Design review of a minibinder against a Bacteroidota YdeI/OmpD-associated protein

The starting design is a 71-residue, three-helix minibinder that lays its first helix against a largely helical surface of the target, a Bacteroidota protein annotated as bacteriocin-protection, YdeI or OmpD-associated. All structures and binding outcomes here are computed predictions, with no measurements behind them.

Target sequence: MEGYFKDKQIVRQLEKSKGGYFFLIINSETVEQLTRKKQTRLICRLDGKISFQCGLNHYGDGNFFIIISSKNMKAINKNDGDLIYFEISEDPNPLGAEIPETVQILLEQDAVLKEKFDLLTDGKKRSILFQVNKIKDIDKQVIKTIGLINNPNMGRPKKL

Starting design: MSAERRAELEQAVSVSRRAYELLERLEEEERRTGRVDERAYERVEDVLDSGLSDREKSERLERIVEELERR

Folding the sequences together gives this model.
Amino acid sequence: MEGYFKDKQIVRQLEKSKGGYFFLIINSETVEQLTRKKQTRLICRLDGKISFQCGLNHYGDGNFFIIISSKNMKAINKNDGDLIYFEISEDPNPLGAEIPETVQILLEQDAVLKEKFDLLTDGKKRSILFQVNKIKDIDKQVIKTIGLINNPNMGRPKKL
Amino acid sequence: MSAERRAELEQAVSVSRRAYELLERLEEEERRTGRVDERAYERVEDVLDSGLSDREKSERLERIVEELERR
């Protein structure tokens, strides 16, 4: 399976002046094998126990790193200097949410709206999808989606 | 998803798009005049919340549009 990698590594914690977060090094050779290289969104699994979504950060020597939260470190009962087994795979849903069928149909019906949506940053697309996925009523979902795409910085739907 | 269900969703989405256009028009008039046409908003909402078919909803929305165009 392309875009899948597993290894083991002694986990370290950065100095507080550099963020103080736990991290794992992902070498440049591995990153070059990923579909979008350094921009690839990933799912990381630790010790076969927990998984989380992450991205790649440039380490400063041509290699990259992923951040492990203190919560996740506690969940696997590990600390600075401990050995961690990890697996990374490409995130099949980098937007973090599915596009509802209603929204898919809307964007197919309205080419101007589709173009506006496609020009939005991934962060804005994710924000829109997060908000509209909460709505179950078709009419309200469509109206909210159109409003957010047309006015992404407002974030307020029409009263309906 | 079946072809039948998809066709139903396409009709429902089309009605909703028409309603959005009408709501946008009401909002533009509010900006121009400084007054909120609350009755017109209520009529659109009543159509969308109704148990009418998508065809009937579309016809009702067009009627509202025609009345607003007569000013």

Binder L9, V13 and Y20 cover a hydrophobic strip that includes target I105, L106, V142, I143 and I146. Alongside it, binder R6 and R17 form salt bridges with target E108 and D110, respectively. From helix 2, binder E45 reaches target L160, and L48 reaches target D139.

1. The first trial changes S to Q at position 16 and L to R at position 48. Binder S16, in helix 1, hydrogen-bonds to target D139 and touches V142, while binder L48 rests on D139. The predicted effect is neutral for binding, so the starting design remains the parent sequence. Q16 touches target D139, V142 and I143 without the hydrogen bond, and R48 meets I143. Binder Y20 loses target I143 and G147, so gains and losses may cancel.

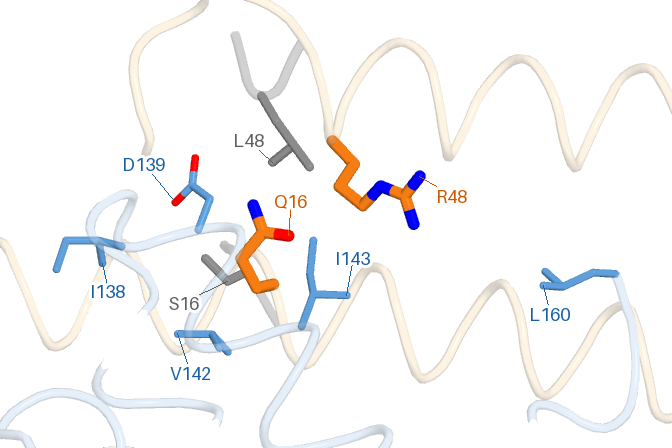
S16Q and L48R, with old side chains in gray, new ones in orange, and target residues including D139, V142 and I143 in blue. The close-ups each come from a single predicted structure, whose polar contacts are dashed; some don't hold up in repeat predictions, and the text doesn't count them.

2. S to L at position 16 replaces the hydroxyl that bonds to target D139 with a branched hydrocarbon. Predicted binding is weakened relative to the parent sequence, and S16 stays. The binder cannot be placed reliably, so a poor fit of leucine beside D139 is only a guess.

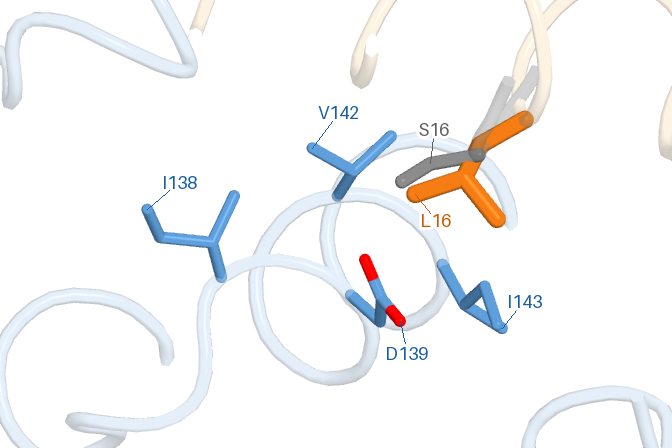
S16L with target I138, D139, V142 and I143.

3. E to K at position 27 reverses the charge of a helix 1 residue that has no steady target contact. The prediction is that it enhances binding, and K27 is carried forward. The lysine lies near target R156, a like charge, so the contacts do not explain the gain.

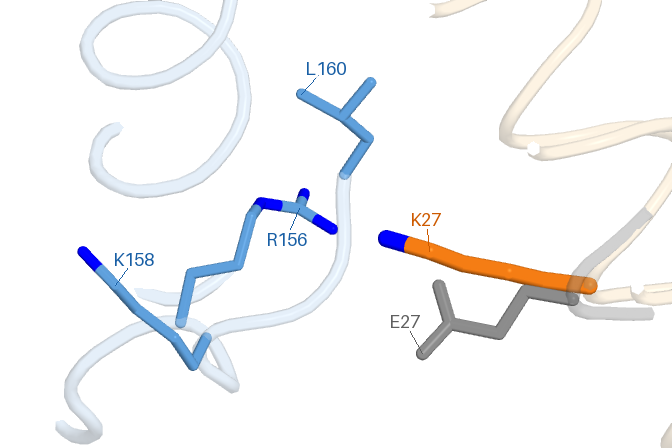
E27K with target R156, K158 and L160.

4. This trial pairs R to S at position 6 with L to I at position 48. Binder R6 lies against target I105 and pairs with E108, and binder L48 touches target D139. The result is a weaker predicted hit than the parent sequence and is dropped. No dependable pose emerges. Losing the salt bridge is a plausible cause, but neither mutation is tested alone.

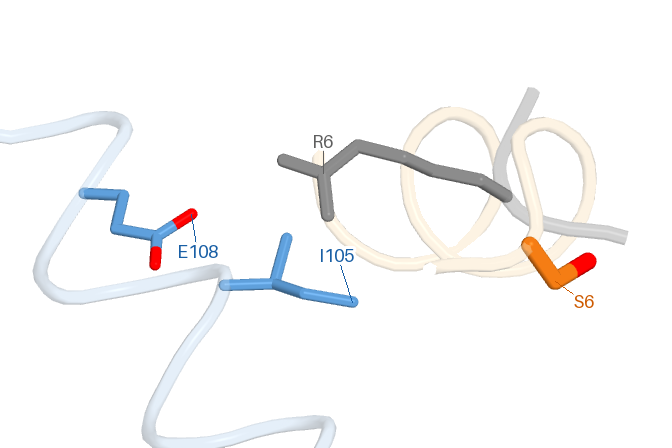
R6S with target I105 and E108.

5. Helix 1 takes S to H at position 14 and Y to I at position 20. S14 only grazes target Q109, whereas Y20 covers target I143, I146 and G147 and hydrogen-bonds to N150 and R156. The target is expected to find this binder a far looser partner, and neither mutation is kept. Its placement is uncertain. Isoleucine lacks the reach and hydroxyl of tyrosine, which probably matters, though H14 may share the blame.

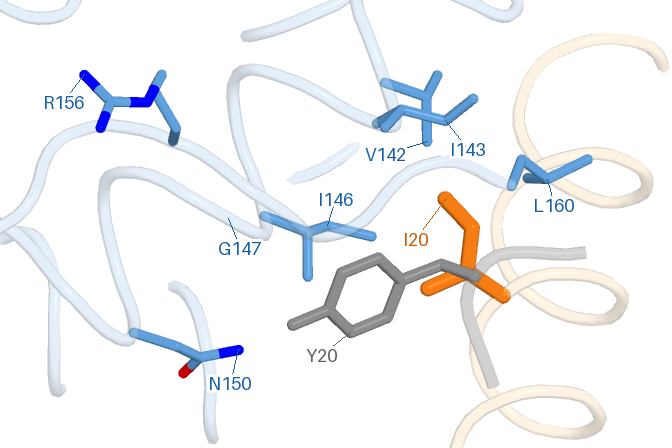
Y20I with target I143, I146, G147, N150 and R156.

6. M to Y at position 1 comes with S to F at position 16. The terminal M1 touches target E101, and S16 bonds to target D139. The computed effect on binding is neutral, and the parent sequence stands. Y1 makes no lasting contact, F16 lies against target I138, D139 and V142, and binder R6 gains a salt bridge to target E101. These gains may offset the lost hydrogen bond, and bulk alone seems not to explain the leucine result in trial 2.

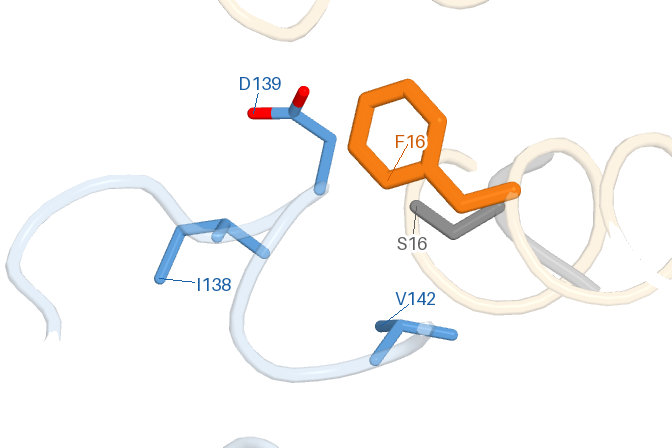
S16F with target I138, D139 and V142.

7. L to Y at position 9 puts an aromatic ring where helix 1 leans on target I105. Predicted binding is greatly weakened relative to the parent sequence, so L9 stays. The complex has no trustworthy arrangement. A longer, stiffer side chain with a polar tip may not fit this hydrophobic spot.

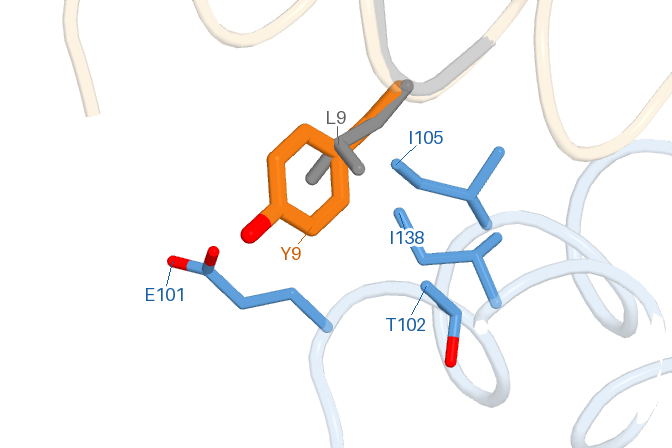
L9Y with target E101, T102, I105 and I138.

8. V to Y at position 13 enlarges a helix 1 residue nestled among target T102, I105, L106, Q109 and V142. The prediction is that it sharply reduces binding, and it is discarded. No convincing pose results, probably because a hollow that suits valine has no room for tyrosine.

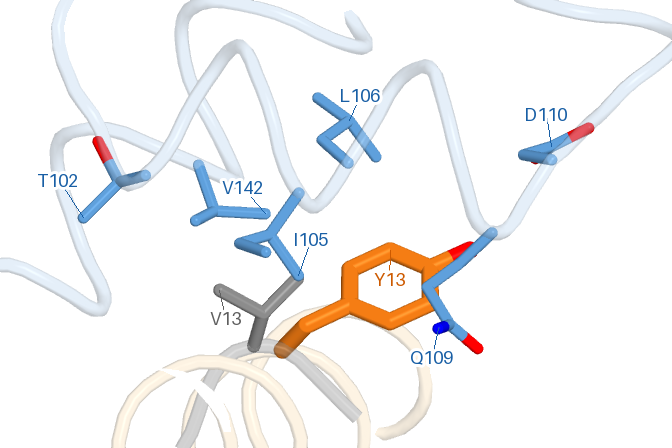
V13Y with target T102, I105, L106, Q109 and V142.

9. This trial combines L to F at position 23 with Y to W at position 41. L23, in helix 1, touches target L160, while Y41, in helix 2, has no stable partner. This binder is a stronger predicted hit and becomes the parent sequence. F23 meets target I143, W41 makes no steady contact, and binder R17 gains a hydrogen bond to target Q109. Better hydrophobic coverage by F23 could contribute, but the two mutations are not separated.

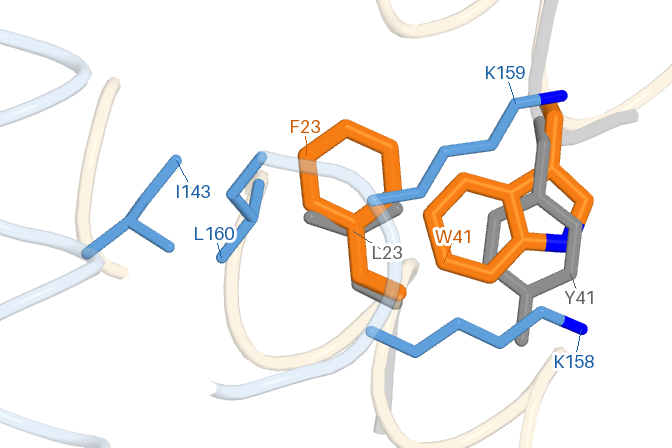
L23F and Y41W with target I143, K158, K159 and L160.

10. Y to F at position 20 removes only the hydroxyl, from a residue that hydrogen-bonds to target N150. The target is predicted to find this a looser partner, so Y20 is retained. The ring still covers target I143 and I146, but the N150 bond is gone, as is the bond from binder R17 to target Q109. The hydroxyl thus appears to add something beyond ring packing.

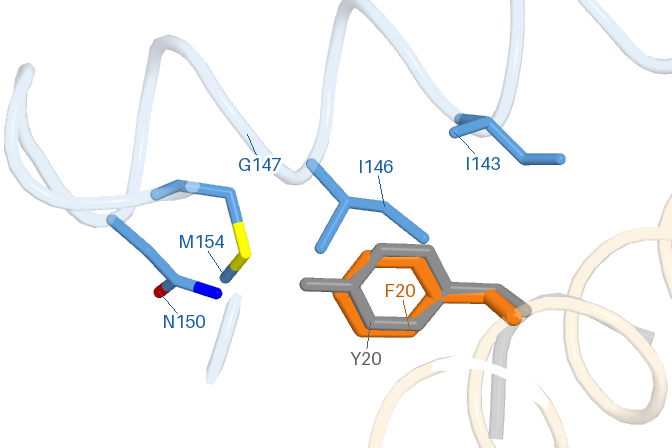
Y20F with target I143, I146, G147 and N150.

11. V to L at position 36, in a loop, accompanies D to F at position 54, in helix 3. Neither original residue touches the target consistently. The predicted effect is favorable for binding, and both are carried forward. L36 reaches target K159, while F54 has no steady contact in this model. The longer leucine may help, as may removing an acid from the vicinity of target D139, but their shares are unknown.

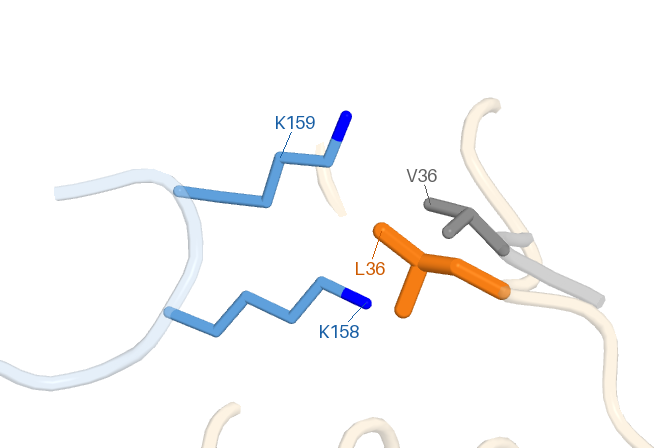
V36L with target K158 and K159.

12. R to A at position 43 trims a helix 2 residue with no regular target contact. Predicted binding is essentially unchanged relative to the parent sequence, which keeps R43. Alanine makes no contact either, suggesting a position outside the interface.

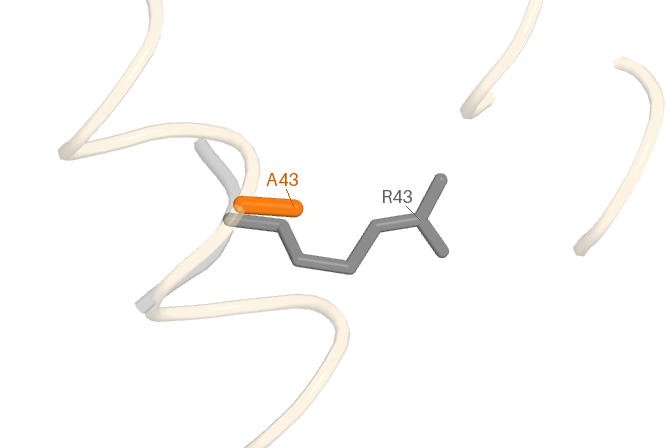
R43A, with no target residue near enough to draw.

13. Helix 2 receives W to K at position 41 and L to Y at position 48. In the current parent sequence, W41 lies against target K158 and K159, and L48 against target D139. The pair is predicted to reduce binding greatly and is dropped. K41 disengages, Y48 touches target D139, I143 and L160, and the binder shifts, losing its hydrogen bonds to target Q109 and N150. Repulsion among lysines, crowding by tyrosine, or both could be responsible.

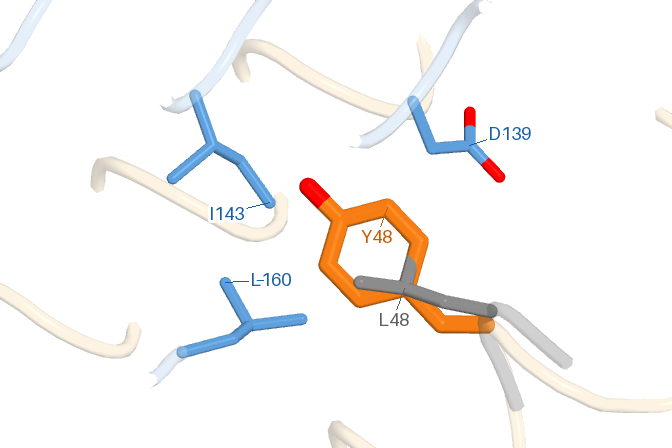
L48Y with target D139, I143 and L160.

14. K to E at position 27 and W to Y at position 41 restore two starting residues. K27 brushes target R156 and K158, and W41 rests on target K158 and K159. This is a weaker predicted hit than the parent sequence, which is kept. E27 touches target R156, but Y41 has no steady contact and binder Y20 loses its bond to target N150. The result agrees with trial 3, without isolating the value of tryptophan.

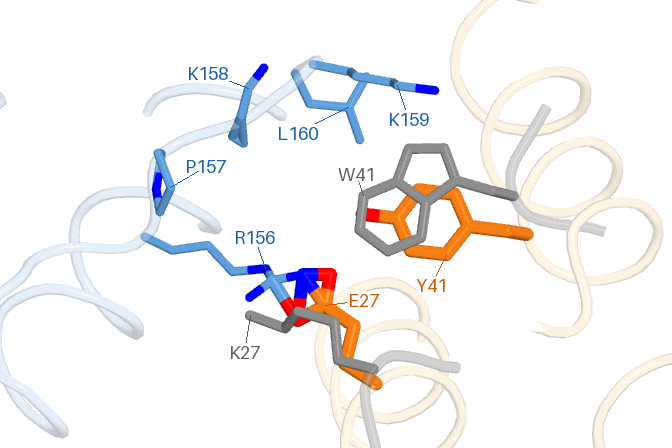
K27E and W41Y with target R156, K158 and K159.

15. L to Y at position 9 returns, now with L to K at position 48. The two leucines touch target I105 and D139, respectively. The target is expected to find this a much looser partner, and both leucines stay. No reliable pose is found. Y9 alone has a similar effect in trial 7, and offering D139 a lysine apparently does not rescue it.

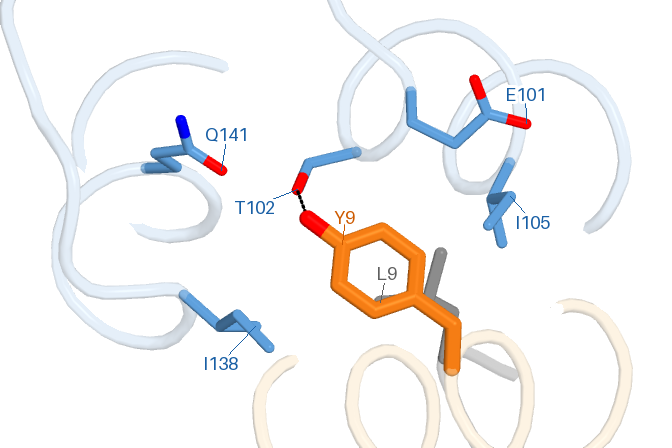
L9Y with target E101, T102, I105, I138 and Q141.

16. S to G at position 16 removes a side chain that now touches target D139 and V142 without a hydrogen bond. The computed effect is favorable for binding, and G16 joins the parent sequence. Glycine only skims the surface, but binder V15 now reaches target D139, and binder A19 and L48 reach target I143. Binder E10 loses target I105 and Q109, and V13 also leaves Q109. Although glycine usually destabilizes helices, here it may let neighboring residues settle closer.

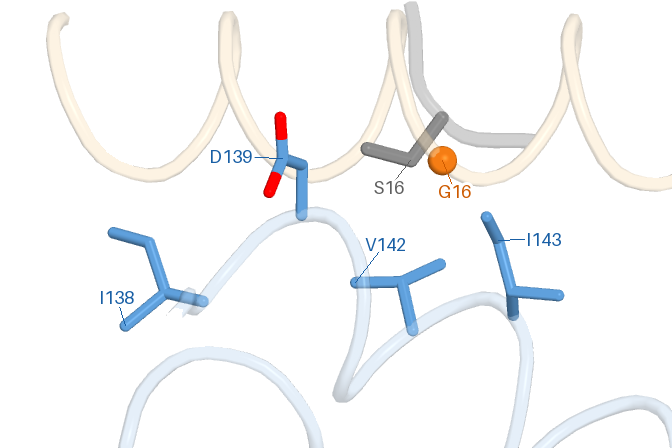
S16G with target I138, D139, V142 and I143.

17. V to A at position 13 and L to V at position 48 shorten two hydrophobic side chains. V13 contacts target T102, I105, L106 and V142, and L48 contacts target I143. Predicted binding is weakened relative to the parent sequence, and neither is adopted. A13 just grazes target V142, while V48 keeps I143 and adds target K140. An underfilled hollow at position 13 is the likelier cause, though it is not isolated.

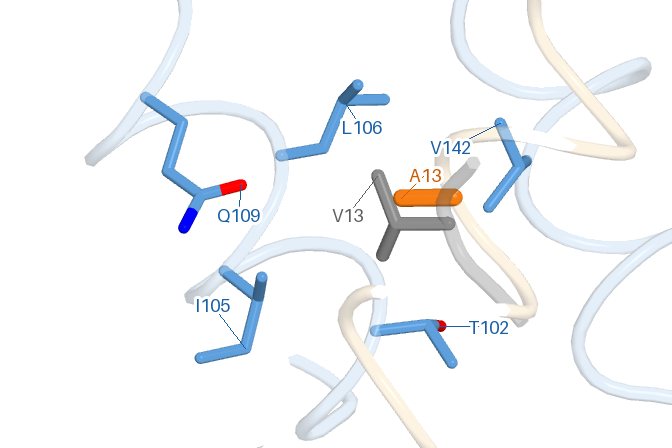
V13A with target T102, I105, L106 and V142.

The best design comes from trial 16 and is predicted to bind far better than the start, with a confidently modelled interface. It carries S16G, L23F, E27K, V36L, Y41W and D54F.

Final design: MSAERRAELEQAVSVGRRAYELFERLKEEERRTGRLDERAWERVEDVLDSGLSFREKSERLERIVEELERR

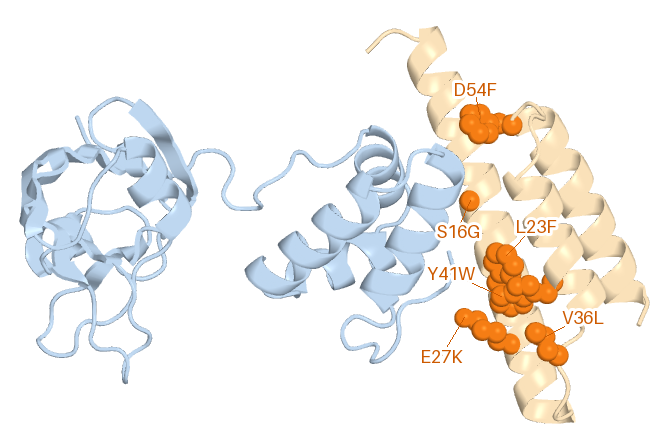
The final complex, with the target in pale blue, the binder in pale orange and side chains that differ from the start as orange spheres.

The predictions favor a binder whose first helix fits the hydrophobic strip closely. That means leucine at position 9 against target I105, valine at 13 among target I105, L106 and V142, and tyrosine at 20, covering target I143 and I146 while bonding to N150. Glycine does best of the residues tried at 16, although size alone does not order the results there.

Around this core, the final model pairs binder R5, R6, R17 and K57 with target E101, E108, D110 and D139, respectively, and binder D49 with target K140. Hydrophobic residues extend the interface, with binder F23 on target L160, L48 on target I143, and F54 on target I138 and D139. Binder K27 is favored for unclear reasons, while F23 with W41, and L36 with F54, are supported only as pairs. The predictions argue against tyrosine at 9 or 13, leucine at 16 and losing the hydroxyl at 20. Less certainly, because the mutations come in pairs, they also discourage shrinking V13, removing R6, or combining lysine at 41 with tyrosine at 48.